The surface this binder covers on its target, a bacterial acetyltransferase (GNAT) domain-containing protein, spans several strands, the face of a helix, neighbouring loops and an acidic stretch near the C-terminus.

Target sequence: MMIYRELYLDEINPELFSNFQRRQNVTKCFRKVDGEWLIKDIAFVDDWAEQEYEELNEYLKNTITTNGLVVGAFVDGKLKGFASIEATLFGKHNQYMDLSNIHVSQDLRGKGIGKELFQRAKAYAKKHGAQKLYISAHSAIESQAFYRAMGCVEAEEYSKEHVEKEPCDCQLECRL

Starting minibinder, 64 residues: MTFYNIIDISDEENLTREQAVEKGRDYMRKHGLAHVVLRFEDGLLLEITRPSPDEYQDNWFEMP

In silico complex, binder last:
Amino acid sequence: MMIYRELYLDEINPELFSNFQRRQNVTKCFRKVDGEWLIKDIAFVDDWAEQEYEELNEYLKNTITTNGLVVGAFVDGKLKGFASIEATLFGKHNQYMDLSNIHVSQDLRGKGIGKELFQRAKAYAKKHGAQKLYISAHSAIESQAFYRAMGCVEAEEYSKEHVEKEPCDCQLECRL
Amino acid sequence: MTFYNIIDISDEENLTREQAVEKGRDYMRKHGLAHVVLRFEDGLLLEITRPSPDEYQDNWFEMP
């Protein structure tokens, strides 16, 4: 049984992720070379360990305490997908809200969970006054294909914070 | 969000590109990492991936 719902502060703990698999076999990524986005052969296993989940837990608690949204996808009571949206409007015209996380457990990919989470993120952002979502997105070709299918394009205004913190990401936006 | 293992490199270290690659690879072996980024003060980046224990790939690029 699949349920999508908002998460609350007291649910953000290590056990929440005990059945979650953030693992991605990366083979090709987009990189900017001489002003052009090119697909490069860049191969590694991108996998979260204990430290990444600890940082994620603190991040998601902050999302909630600063009046953002964390939405979870539960399959048989186990968290298998989630997204987080930060409440602060930013950009030159306050046009953006940050889709700070969107992840689907490796064992549940290809079942429409990512699309549903993305649609819920868009609805939240529109309700709260944004004109666009901002996404600092994983550059792997399969990740970029997902965002393109959701209607994302390269951001017109780059976030300095995201560029510095996530230098290998693609900076994207999606009109609401 | 994506977690990146970023090593900021000071100009005072005076690393050659070859030395930078070895520094990054040593760090990856020590910490069991498959992906690292060395970031230079001029905005140059060295990305190192480790698709298998005996294989490394180096990719030089610039801050977007």

All structures and effects on binding here are computed, not measured. Each step mutates the baseline, the best binder so far.

Do isoleucine 6 to valine and phenylalanine 61 to serine confer improved recognition of the target?

Prediction: Yes, modelled recognition improves, and both mutations enter the baseline. Val6 still rests against target Pro167, while Ser61 keeps target Arg31 but gives up Cys168. Binder Val37 now meets that cysteine, and binder Thr2 and Tyr4 gain hydrogen bonds to target Asp169. Smaller side chains may let this loop settle closer, though neither mutation is tested alone.

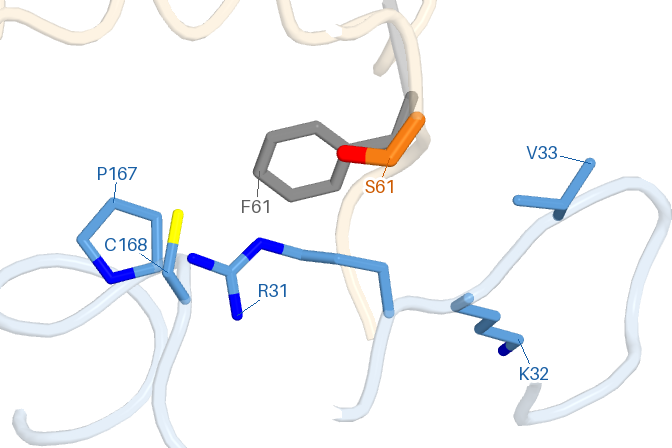
Phenylalanine 61 (gray) to serine (orange), with target Arg31, Pro167 and Cys168 in blue. These views use one predicted model apiece and draw its polar contacts as dashes; some don't hold up in repeat predictions, and the text doesn't count them.

Do threonine 49 to glutamine and methionine 63 to tyrosine make this a weaker binder?

Prediction: Yes, weaker as computed, so the baseline stays. Gln49 still touches target Phe44 but loses threonine's hydrogen bond to the target Ala43 backbone. Tyr63 only grazes target Val163 and Pro167, where the more flexible methionine sits snugly.

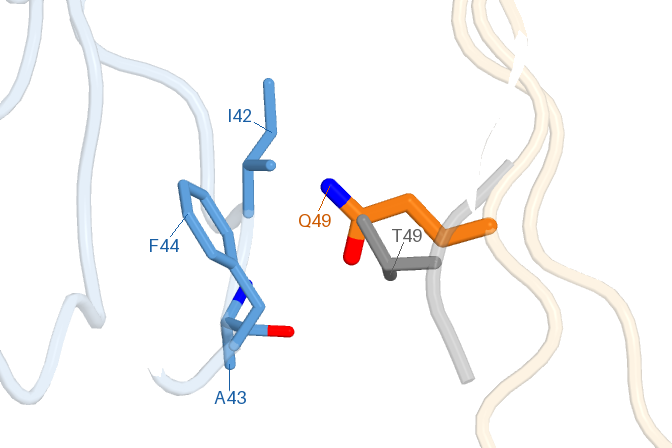
Threonine 49 to glutamine, beside target Ile42, Ala43 and Phe44.

Could you tell me whether serine 61 to arginine and proline 64 to alanine improve affinity?

Prediction: No, expected affinity drops, and neither is kept. Arg61 bonds to the target Pro167 backbone but brings positive charge close to target Arg31. Ala64 loses proline's hold on target Trp37, Tyr158 and Val163. Both repulsion and lost nonpolar contact could contribute.

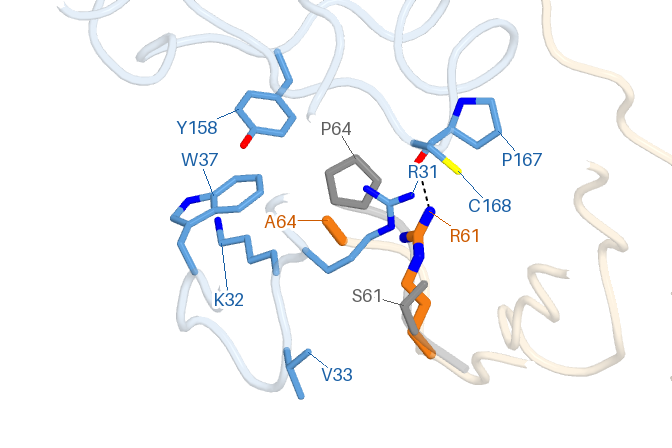
Serine 61 to arginine and proline 64 to alanine, with target Arg31, Trp37 and Tyr158.

Do tyrosine 4 to phenylalanine and arginine 39 to tyrosine improve recognition?

Prediction: No, modelled recognition worsens greatly, and the baseline stands. The variant cannot be placed reliably. In the baseline, Tyr4 hydrogen-bonds to target Asp169 and Arg39 forms a salt bridge with target Glu164, so removing the hydroxyl and the charge plausibly loosens the grip on this acidic stretch.

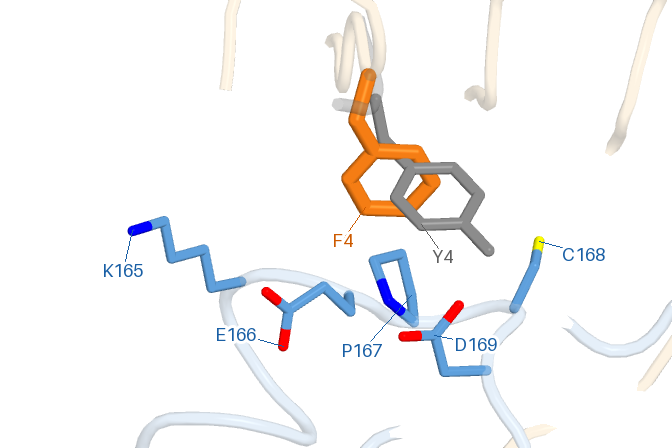
Tyrosine 4 to phenylalanine, overlaid on the baseline pose near target Glu166 and Asp169.

Do asparagine 5 to proline and glutamate 47 to aspartate weaken the binder?

Prediction: No, it is expected to be stronger, and both carry forward. Asp47 keeps the salt bridge to target Arg31 while leaving Ile42. Position 5 has no stable target contact before or after, but neighbouring Tyr4 gains a hydrogen bond to the target Cys168 backbone. Proline may stiffen the binder's loop, or the shorter acid may fit better.

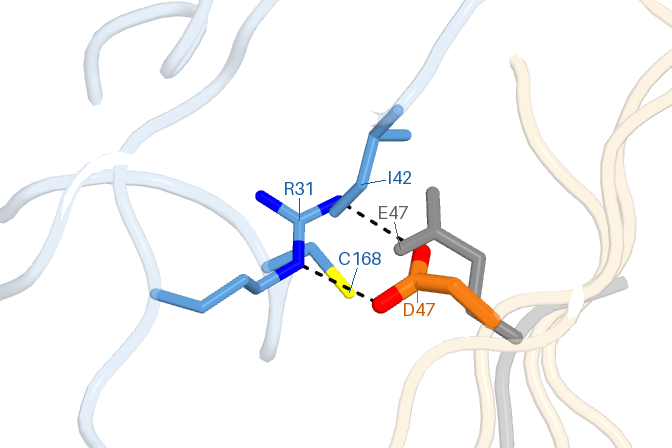
Glutamate 47 to aspartate, with target Arg31, Ile42 and Cys168.

Can you say whether arginine 39 to aspartate and proline 51 to asparagine improve affinity?

Prediction: No, computed affinity drops sharply, and both are discarded. No dependable pose emerges. Aspartate would face target Glu164 with like charge in place of a salt bridge, and asparagine may forfeit proline's contact with target Ala43.

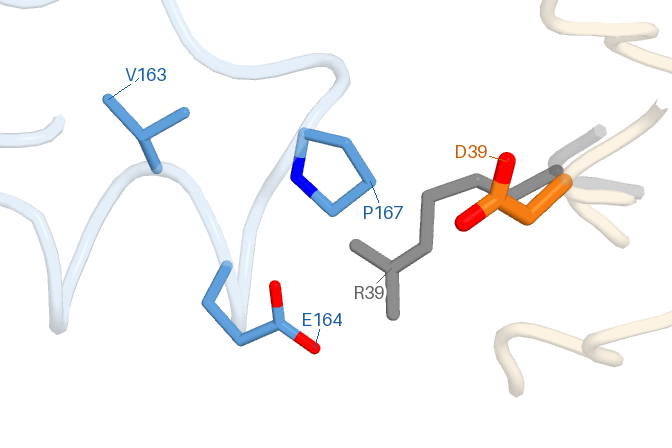
Arginine 39 to aspartate, overlaid on the baseline pose near target Val163, Glu164 and Pro167.

Do tyrosine 4 to phenylalanine and glutamate 62 to alanine confer better recognition?

Prediction: No, modelled recognition is far worse, leaving the baseline unchanged. Phe4 touches only target Cys168, without tyrosine's hydrogen bonds. Ala62 retains backbone pairing with target Lys32 but loses glutamate's packing against Lys32 and Val33 and its bonds to the target backbone at Asp34 and Gly35. Either loss could matter.

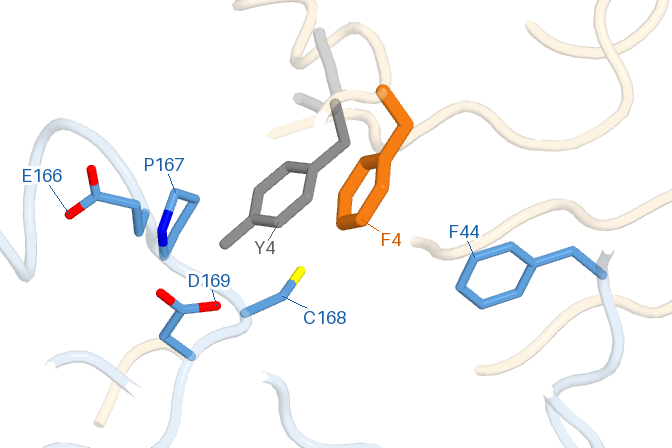
Tyrosine 4 to phenylalanine, beside target Glu166, Cys168 and Asp169.

Do methionine 28 to alanine and glycine 32 to asparagine make the binder weaker?

Prediction: No, stronger as modelled, and both join the baseline. Neither position, one in the binder's helix and one in a loop, steadily touches the target before or after. Binder Ala34 newly meets target Phe44, suggesting an indirect adjustment, but the contacts offer no firm explanation.

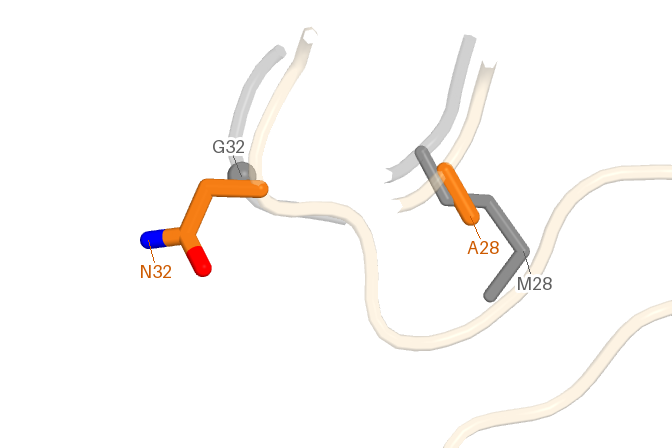
Methionine 28 to alanine and glycine 32 to asparagine, with no target residue near enough to draw.

Could you tell me whether methionine 1 to lysine and valine 6 to isoleucine raise affinity?

Prediction: No, expected affinity is about steady, so the baseline remains. Lys1 loses target Leu56 but preserves contact with target Tyr59 and backbone hydrogen bonds to Ser100 and Asn101, which need no particular side chain. Ile6 meets target Pro167 as valine does.

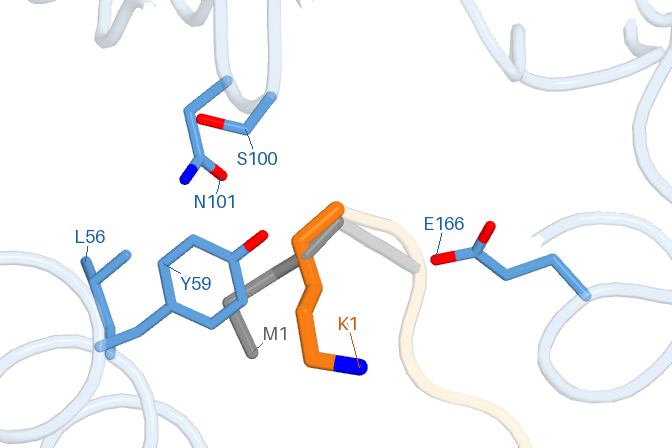
Methionine 1 to lysine, among target Leu56, Tyr59, Ser100 and Asn101.

Do threonine 2 to serine and threonine 49 to isoleucine improve recognition?

Prediction: No, computed recognition worsens, and neither is retained. Ser2 preserves the hydrogen bond to target Asp169. Ile49 lies against target Ile42 and Phe44 but has no hydroxyl for the Ala43 backbone, and binder Gln57 loses its bond there too. Glutamine at 49 shows the same losses, suggesting that threonine's short polar side chain suits this spot.

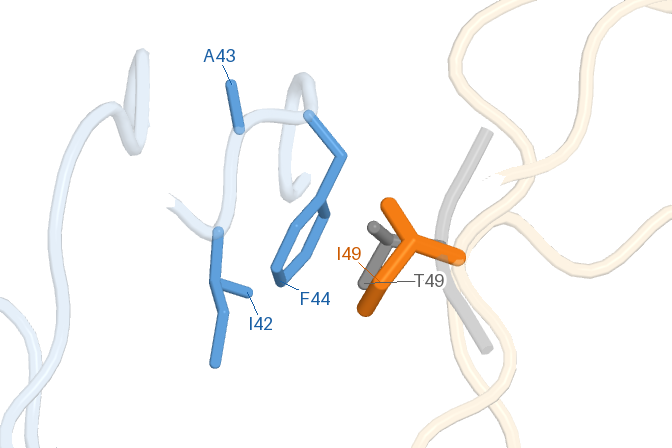
Threonine 49 to isoleucine, beside target Ile42, Ala43 and Phe44.

Do tyrosine 4 to histidine and arginine 50 to tryptophan weaken binding?

Prediction: Yes, modelled binding is much weaker, and the baseline holds. The variant's placement is uncertain. Histidine may be too short to reproduce tyrosine's bonds to target Glu166, Cys168 and Asp169. Binder Arg50 only brushes target Ala43 and Phe44, though a bulky tryptophan could interfere there.

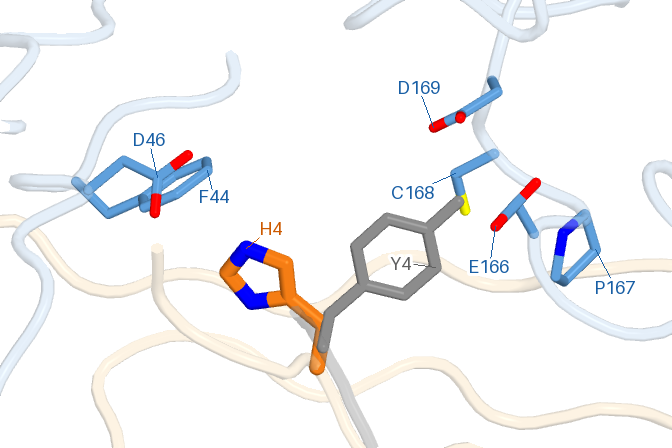
Tyrosine 4 to histidine, overlaid on the baseline pose near target Glu166, Cys168 and Asp169.

Would you say that phenylalanine 3 to leucine and tyrosine 4 to phenylalanine improve affinity?

Prediction: No, expected affinity falls, and both are dropped. Leu3 keeps target Trp48 and Glu52 but no longer reaches Glu55. Phe4 again lacks tyrosine's hydrogen bonds. Its recurrence in poorer variants points to the hydroxyl, although it always has a companion mutation and this decline is smaller.

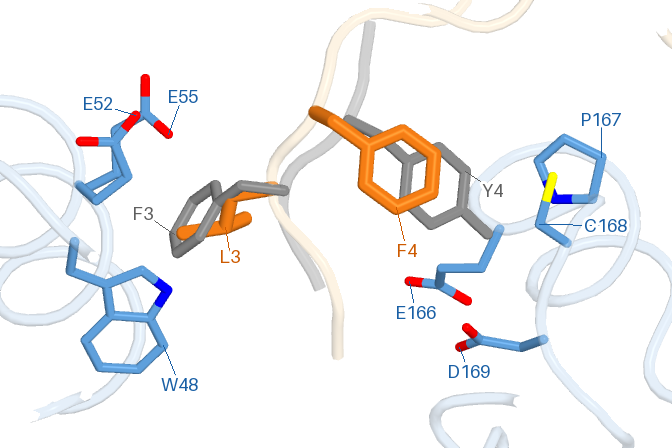
Phenylalanine 3 to leucine and tyrosine 4 to phenylalanine, with target Trp48, Glu55 and Asp169.

Do arginine 39 to methionine and glutamate 62 to proline confer improved recognition?

Prediction: No, computed recognition worsens severely, and the baseline stays. The binder adopts a different pose, with Met39 against target Ala149 and Pro62 against target Arg109. Methionine has no charge for target Glu164, and proline lacks the amide hydrogen for backbone pairing with target Lys32, which may explain the move.

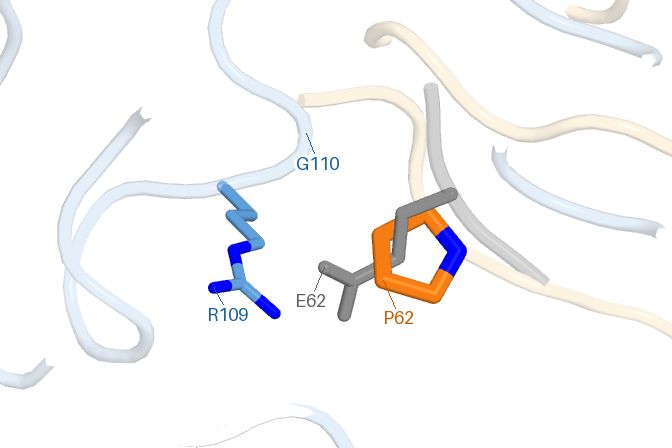
Glutamate 62 to proline near target Arg109 and Gly110, with the old binder overlaid on the new pose.

Do aspartate 47 to glutamate and proline 64 to arginine make this a weaker binder?

Prediction: Yes, weaker as modelled, so neither is adopted. Glu47 maintains the salt bridge to target Arg31. Arg64 leaves target Trp37, Tyr158 and Val163 and merely skims Lys32. That largely aromatic patch seems to prefer proline's compact ring.

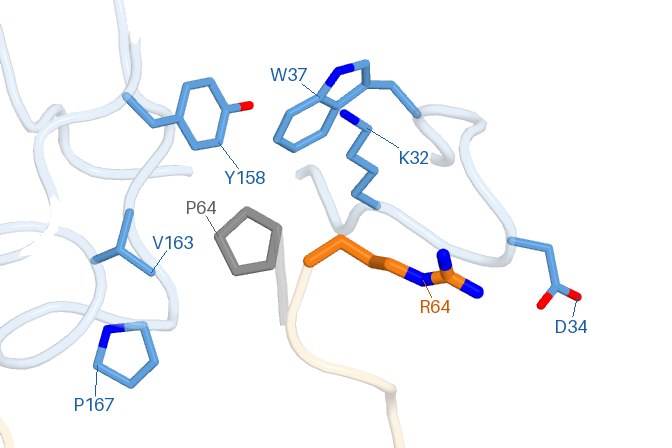
Proline 64 to arginine, with target Lys32, Trp37, Tyr158 and Val163.

Can you tell me whether methionine 1 to histidine and alanine 34 to tryptophan improve affinity?

Prediction: No, computed affinity is roughly unchanged, and the baseline is kept. His1 retains target Tyr59 and backbone pairing with Ser100 but loses Leu56 and Asn101. Trp34 reaches target Val45 as well as Phe44. The changes may each be minor, or they may cancel.

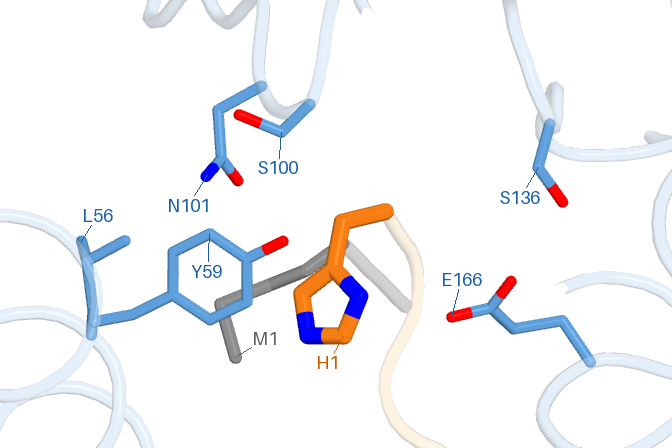
Methionine 1 to histidine, among target Leu56, Tyr59, Ser100 and Asn101.

Do glutamine 57 to aspartate and proline 64 to glutamine improve recognition?

Prediction: No, modelled recognition is far poorer, and neither carries forward. The variant has no trustworthy pose. Aspartate cannot donate Gln57's hydrogen bond to the target Ala43 backbone, and a polar glutamine at 64 probably suits target Trp37, Tyr158 and Val163 less well than proline.

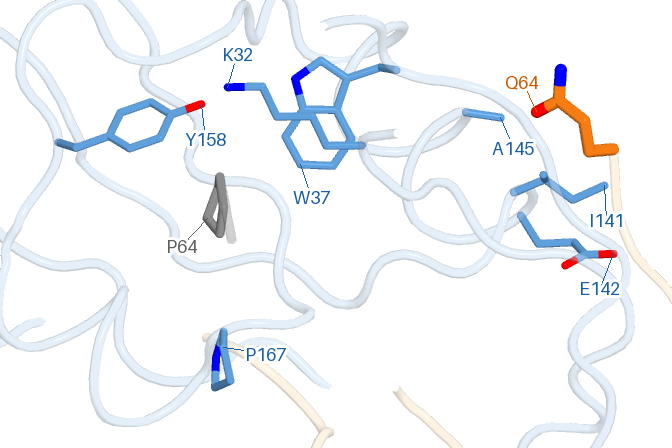
Proline 64 to glutamine, overlaid on the baseline pose near target Trp37 and Tyr158.

The best design combines asparagine 5 to proline, isoleucine 6 to valine, methionine 28 to alanine, glycine 32 to asparagine, glutamate 47 to aspartate and phenylalanine 61 to serine. It is predicted to bind far better than the start, with a confidently modelled interface.

Final sequence: MTFYPVIDISDEENLTREQAVEKGRDYARKHNLAHVVLRFEDGLLLDITRPSPDEYQDNWSEMP

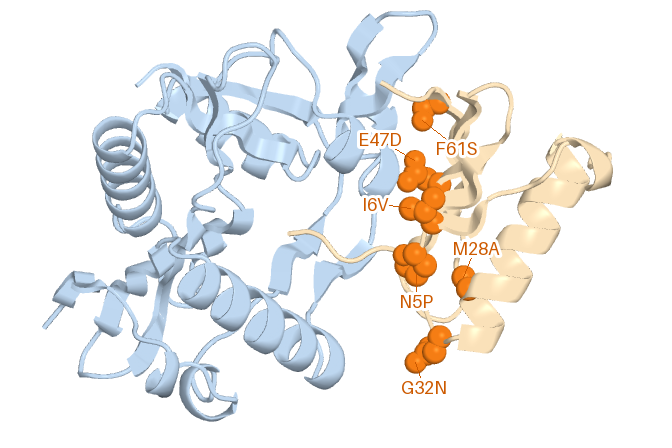
The final complex, with the target pale blue, the binder pale orange and side chains that differ from the start as orange spheres.

Because mutations come in pairs, each positional preference is an inference. Against the target's acidic stretch, the predictions favor a hydroxyl-bearing tyrosine at binder position 4 for Asp169 and the nearby backbone, and a positive arginine at 39 for Glu164. They favor the hydrogen-bond donors Thr49 and Gln57 facing target Ala43, Glu62 pairing with target Lys32 and bonding to the adjoining loop, and nonpolar Pro64 against target Trp37, Tyr158 and Val163. Near target Arg31, the favored design has a short acid at binder position 47 and a small neutral residue at 61. Binder position 1 appears tolerant while its backbone pairing survives. The predictions argue against placing like charges beside target Arg31 or Glu164, removing side chains that bond to the target's backbone, putting proline in the binder's strand at 62, or replacing its proline at 64.